# Exploring a minibinder interface on bacterioferritin

Bacterioferritin is a bacterial iron-storage protein. The site considered here is a mostly helical surface near its C-terminus, where charged and nonpolar side chains lie close together.

Target sequence: MTKNEAIAKLAELAAVWYGNSKQHAVFAAYNKFNGYNKLAEKFAEEASEEFAEANEAINRLIELGCQPTDLATAIKTVEFDLSADPKEQLELDLKYGTDDSAIQELSLLSQAFADDYITQELIQKWIKGEKEHIDWNRQHRQLIEKVGYDNYLLEML

Starting 65-residue minibinder: SPAKDMLKKLKNYLALLKKLVKEAEESGDPEDKEDLAFYKQQVKNVKEDIVQLEAAIAEMEAAAQ

Backbone model:
Amino acid sequence: MTKNEAIAKLAELAAVWYGNSKQHAVFAAYNKFNGYNKLAEKFAEEASEEFAEANEAINRLIELGCQPTDLATAIKTVEFDLSADPKEQLELDLKYGTDDSAIQELSLLSQAFADDYITQELIQKWIKGEKEHIDWNRQHRQLIEKVGYDNYLLEML
Amino acid sequence: SPAKDMLKKLKNYLALLKKLVKEAEESGDPEDKEDLAFYKQQVKNVKEDIVQLEAAIAEMEAAAQ
Repeated sequence: MTKNEAIAKLAELAAVWYGNSKQHAVFAAYNKFNGYNKLAEKFAEEASEEFAEANEAINRLIELGCQPTDLATAIKTVEFDLSADPKEQLELDLKYGTDDSAIQELSLLSQAFADDYITQELIQKWIKGEKEHIDWNRQHRQLIEKVGYDNYLLEML
Repeated sequence: SPAKDMLKKLKNYLALLKKLVKEAEESGDPEDKEDLAFYKQQVKNVKEDIVQLEAAIAEMEAAAQ
């Protein structure tokens, strides 16, 4: 991946994270309305973190010399599927969070910025956050399987 | 009462979670062992929920005096 391709890819990730942030905010809102308060708090936290990650990407792109026209991709609308049902929310989250390309993609970006310690460190932080999100999703899906959905939802109140 | 019914459900669920923790501790499955800390955290969460609900019930009963 060339440096220019990596910069373009970083802008695309910002747009994806803005969209993911909105998706998770809606999941949080549905869960709060339905009384699943622990799940609502978790998705609200994730929405906040993804918004911050998108902003970090924008800030770093500007520091790397991007002009406004270079950032047009970062503000494009990226649409995500929505659901009011927590089990479906976890499945949709899996679709976007456990694609084996997500961490590989960040890893390739890290390599493209090998001589840029600041960007490298930022990408490594994002990789760690993605891994934690993937593990959280897997553990919750496994809990549903092991204890049943009704008991899982009882814990999420 | 709805609150007391919920308390019973939480206590039954706590028992199930404790069984799951014990099974994970005794399991030869590496995935179960990796997730043991997660299961123990769920036990802790439900114990805290039970304490909070018991306190809320006691408060409601005192207020009805």

All structures and outcomes here are computed, and no experiment supports these predictions of interface quality.

The binder's first helix meets the target between Lys146 and Glu155. Its second helix reaches from target Arg138 to Glu155 and also meets target Lys38. Each variant edits the parent, meaning the best binder so far, and its edits carry forward only if it improves on that parent.

## The surface around target Leu154 and Glu155

What happens when Asn45His and Val46His enter the second helix? The pair is computed to be strongly unfavorable. In the parent, Val46 rests against target Glu155, while Asn45 grazes target Lys38 and Glu155. The variant cannot be placed reliably, so crowding by the two rings is only a guess.

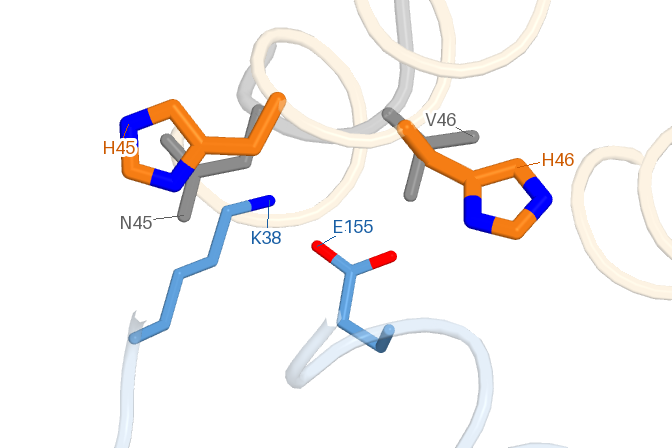
Asn45His and Val46His are shown near target Lys38 and Glu155, with old side chains gray, new ones orange and target residues blue. Each close-up shows one of several predicted models, with close polar atoms joined by dashes; some don't hold up in repeat predictions, and the text doesn't count them.

Can methionine stand in for leucine, as in Leu10Met with Leu16Met? This variant is computed to be highly unfavorable. The first-helix leucines touch target Leu154 and Val147, respectively, and no dependable binding arrangement emerges without them. Flexible methionines may fit less snugly, though either edit could be responsible.

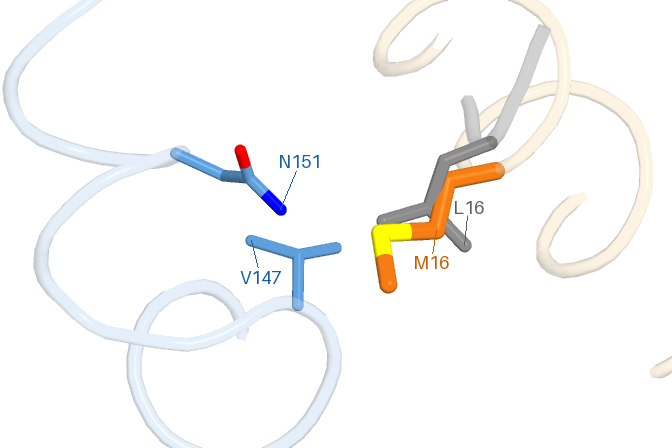
Leu16Met is shown with target Val147 and Asn151.

What about Asp5Glu with Glu23His, also on the first helix? Together they are computed to be unfavorable. The variant's placement is uncertain, and since neither original residue steadily touches the target, contacts do not explain the result.

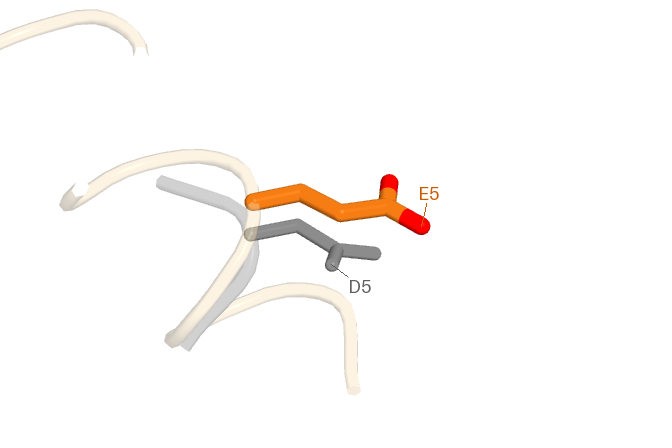
Asp5Glu is shown with no target residue near enough to draw.

How does Tyr13Ala fare alone? It is computed to be strongly unfavorable. Binder Tyr13 lies against target Val147, Asn151 and Glu155 and hydrogen-bonds to that glutamate. Alanine has neither ring nor hydroxyl, and the lack of a reliable complex suggests that tyrosine anchors this helix.

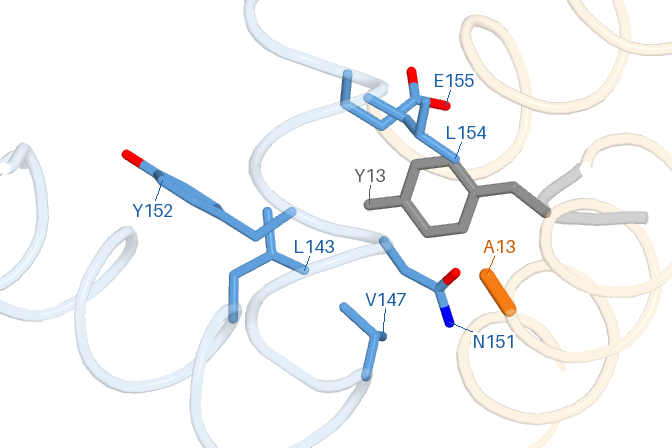
Tyr13Ala is shown among target residues including Val147, Asn151 and Glu155.

What if the ring stays, in Tyr13Phe paired with Leu16His? The combination is computed to be unfavorable. It removes the hydroxyl that can bond to target Glu155 and puts a more polar residue where leucine meets target Val147. Either might matter, but the variant's geometry is too uncertain to tell.

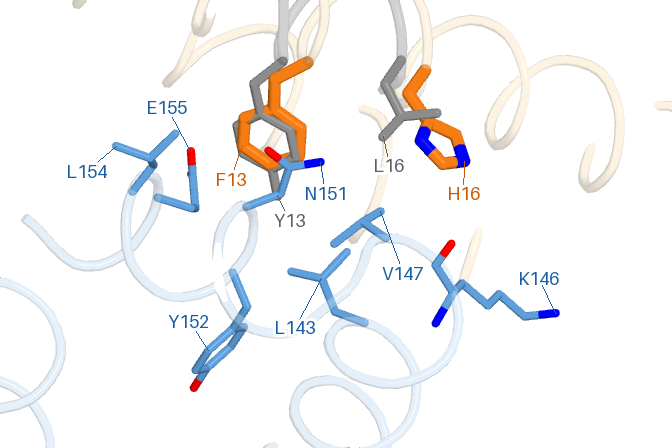
Tyr13Phe and Leu16His are shown with target residues including Lys146, Val147 and Glu155.

## The target's Leu143 patch and the Leu154 edge

What does Phe38Gln do to the second helix? The edit is computed to be very unfavorable. The parent's ring sits against target Gln139, His140 and Leu143. Polar glutamine probably cannot replace that broad nonpolar face, and the variant finds no convincing position on the target.

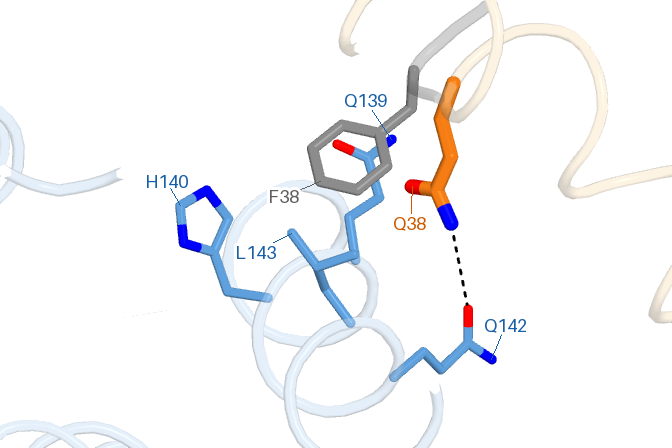
Phe38Gln is shown with target Gln139, His140, Gln142 and Leu143.

How does a charge early in the first helix, Met6Lys, affect the design? It is computed to be strongly favorable, and this variant becomes the parent. Both side chains lean on target Leu154, so the contacts offer no clear explanation. Lysine may keep that contact through its hydrocarbon stem while its charged tip suits the surrounding water.

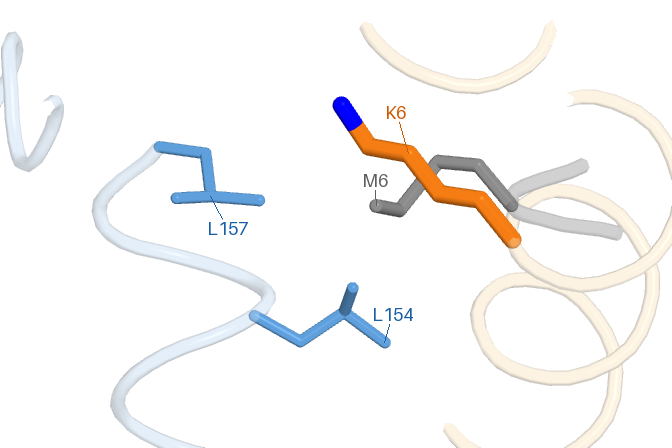
Met6Lys is shown with target Leu154 and Leu157.

With Lys6 in place, what follows from Phe38Ser and Asp49Val? The pair is computed to be highly unfavorable. Serine removes the ring facing target Gln139, His140 and Leu143, and valine removes the charge that forms a salt bridge with target Lys38. No trustworthy complex results, and the two effects cannot be separated.

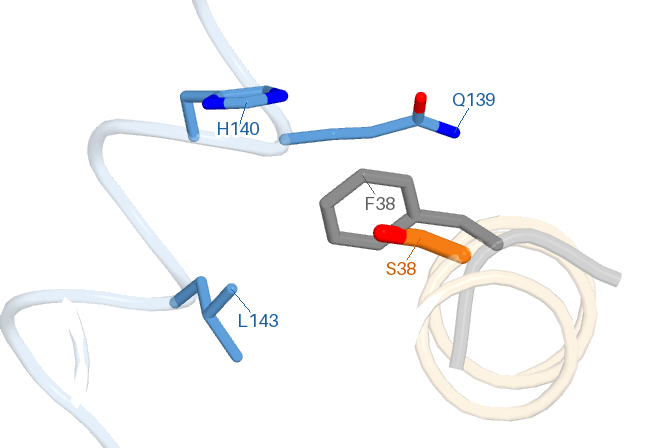
Phe38Ser is shown with target Gln139, His140 and Leu143, with the variant laid onto the parent's pose.

Where do Lys6Phe and Asp35Asn take the design? This variant is computed to be unfavorable. Binder Phe6 touches target Leu157 as well as Leu154. Binder Asp35 has a salt bridge to target Arg138 and a hydrogen bond to Gln139, which neutral asparagine trades for hydrogen bonds to Arg138 and Gln142. Elsewhere, binder Glu31 gains a hydrogen bond to target Gln142, and binder Tyr39 leaves target Lys146. Losing either charge may outweigh the added contacts.

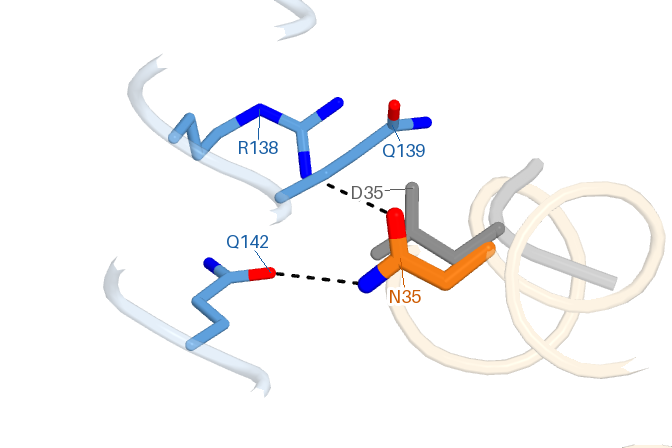
Asp35Asn is shown with target Arg138, Gln139 and Gln142.

What comes of a tryptophan on each helix, Leu10Trp and Glu34Trp? The pair is computed to be unfavorable. Binder Trp10 meets target Leu154, as leucine does. Binder position 34 only skims the target, at Arg138 and Gln139 before and at Asp135 and Gln139 after. The extra bulk seems to buy little.

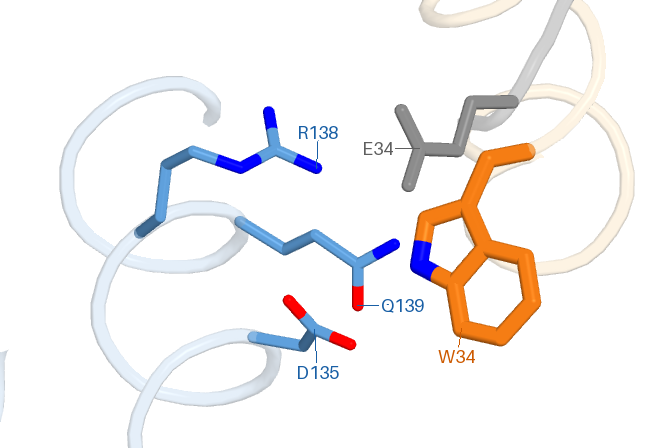
Glu34Trp is shown with target Asp135, Arg138 and Gln139.

How does the first helix respond to Leu10Glu with Tyr13His? These edits are computed to be strongly unfavorable. A charge replaces the leucine beside target Leu154, and a smaller ring replaces the tyrosine bonded to target Glu155. Lost nonpolar contact is a plausible cause, although the variant has no reliable placement to inspect.

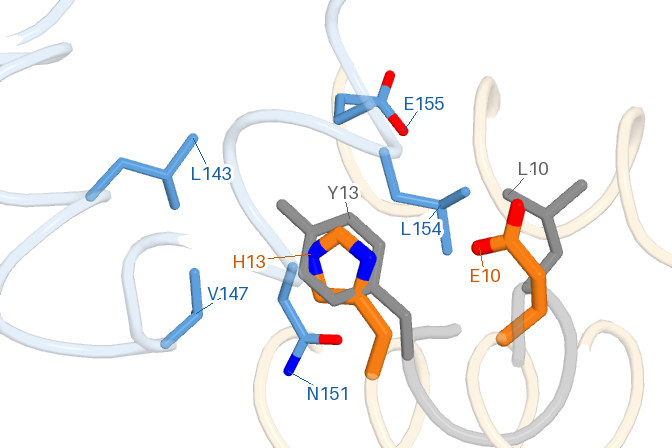
Leu10Glu and Tyr13His are shown with target residues including Val147, Leu154 and Glu155.

Do Lys9Arg and Phe38Met suit this surface? Together they are computed to be unfavorable. Binder Arg9 settles against target Leu154, which lysine only brushes. Binder Met38 keeps target Leu143 but exchanges Gln139 and His140 for Gln142 and Lys146.

The effects spread: binder Tyr13 loses its hold on target Glu155, and binder Leu20 leaves target Lys146. In return, binder Gln42 touches target Leu143 and hydrogen-bonds to Glu155, while binder Asp35 forms a salt bridge with target Lys146. These gains apparently do not compensate.

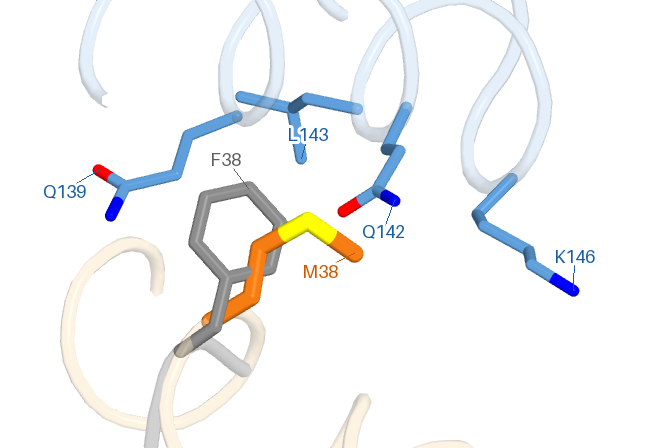
Phe38Met is shown with target Gln139, Gln142, Leu143 and Lys146, with the parent laid onto the new pose.

What about a branched nonpolar side chain, Phe38Ile? The edit is computed to be unfavorable. Isoleucine keeps target Gln139 and Leu143 but misses His140. Binder Tyr13 and Leu20 again lose target Glu155 and Lys146, respectively, although binder Lys9 and Gln42 gain contacts. This suggests that phenylalanine's shape helps seat both helices.

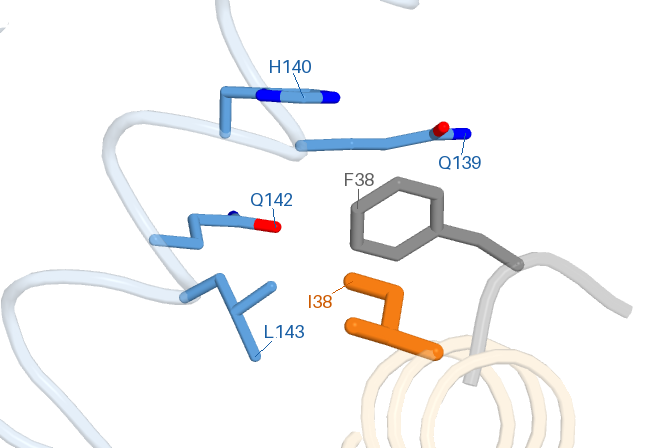
Phe38Ile is shown with target Gln139, His140, Gln142 and Leu143.

## Across the site, from target Arg138 to Glu155

What is the effect of Tyr13Arg with Asp35Asn? It is computed to be very unfavorable. The edits remove both the ring beside target Val147 and the charge paired with target Arg138. Arginine could in principle pair with target Glu155, but no credible complex appears to support that idea.

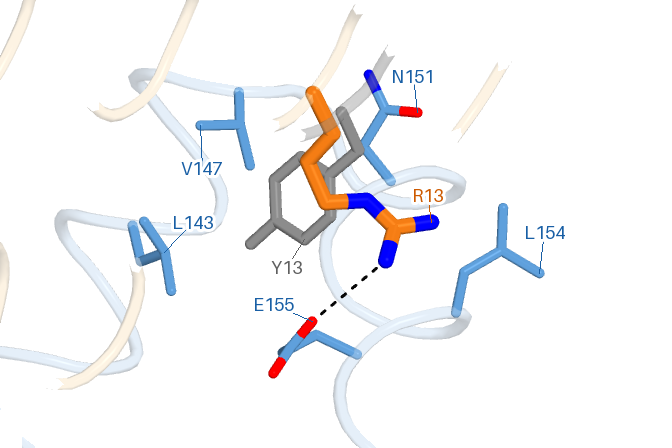
Tyr13Arg is shown with target residues including Val147, Asn151 and Glu155.

How do Leu10Tyr and Gln42Arg fare together? They are computed to be favorable, and both join Lys6 in the new parent. Binder Tyr10 keeps the contact with target Leu154 and adds a hydrogen bond to its backbone. Where glutamine simply touches target Glu155, binder Arg42 adds a salt bridge and also lies against target Leu143. Binder Asn45 gains a hydrogen bond to the same glutamate. Adding polar bonds while preserving packing probably helps, though neither edit can be credited alone.

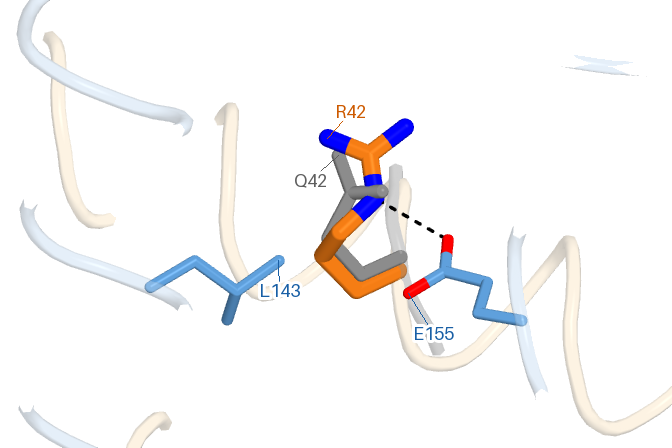
Gln42Arg is shown with target Leu143 and Glu155.

What happens with the neighboring edits Glu34Arg and Asp35Glu? The pair is computed to be roughly neutral, so the parent stays. Binder Glu34 sits near the similarly charged target Asp135, whereas Arg34 makes no lasting contact. Binder Glu35 preserves aspartate's bonds to target Arg138 and Gln139. Any relief from repulsion may be offset as binder Glu31 loses its salt bridge to target Arg138 and binder Leu20 leaves target Lys146.

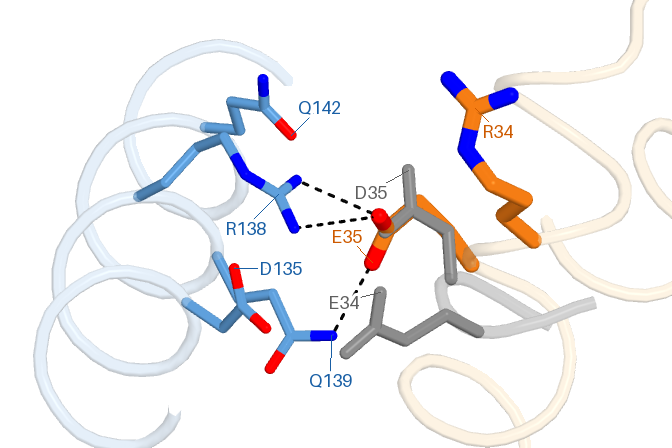
Glu34Arg and Asp35Glu are shown with target Asp135, Arg138, Gln139 and Gln142.

Does adding a hydroxyl through Phe38Tyr make a difference? The edit is computed to be unfavorable. Both rings meet target Gln139, His140 and Leu143, so the contacts leave this unexplained. Perhaps the hydroxyl is partly shielded from water without finding a partner.

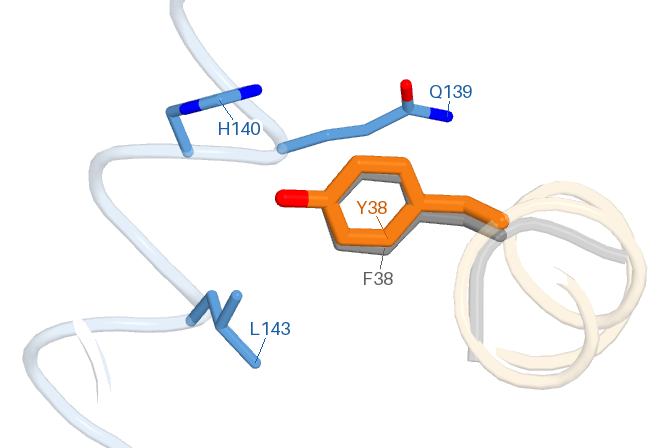
Phe38Tyr is shown with target Gln139, His140 and Leu143.

## The whole interface

The best design carries Met6Lys, Leu10Tyr and Gln42Arg. It is computed to be far more favorable than the start, and its interface is predicted with confidence.

Final sequence: SPAKDKLKKYKNYLALLKKLVKEAEESGDPEDKEDLAFYKQRVKNVKEDIVQLEAAIAEMEAAAQ

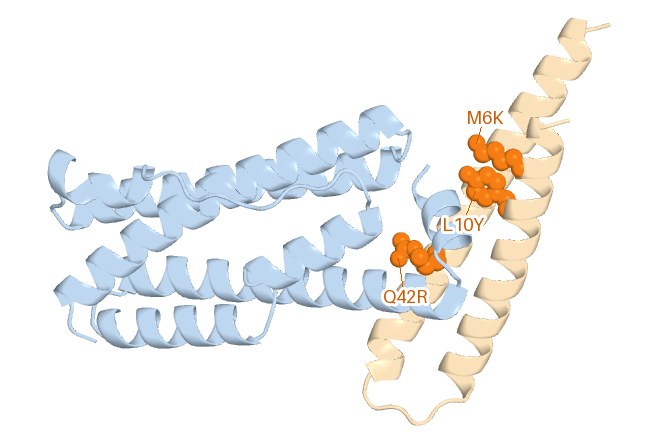
The final complex is shown with the target pale blue, the binder pale orange and the side chains changed from the start as orange spheres.

The predictions favor two aromatic anchors on the binder: Tyr13 against target Val147, Asn151 and Glu155, and Phe38 against target Gln139, His140 and Leu143. Beside target Leu154, they prefer lysine at binder position 6. They also favor binder Tyr10 and Arg42 together, bonding to the target's Leu154 backbone and Glu155 side chain.

In support, the best design keeps nonpolar residues at binder positions 16, 20 and 46, with acids at 31 and 35 facing target Arg138 and at 49 facing target Lys38, although no variant isolates their contributions. The predictions argue against removing the ring at binder position 13, replacing binder Phe38 even with tyrosine, and adding bulk that gains little contact.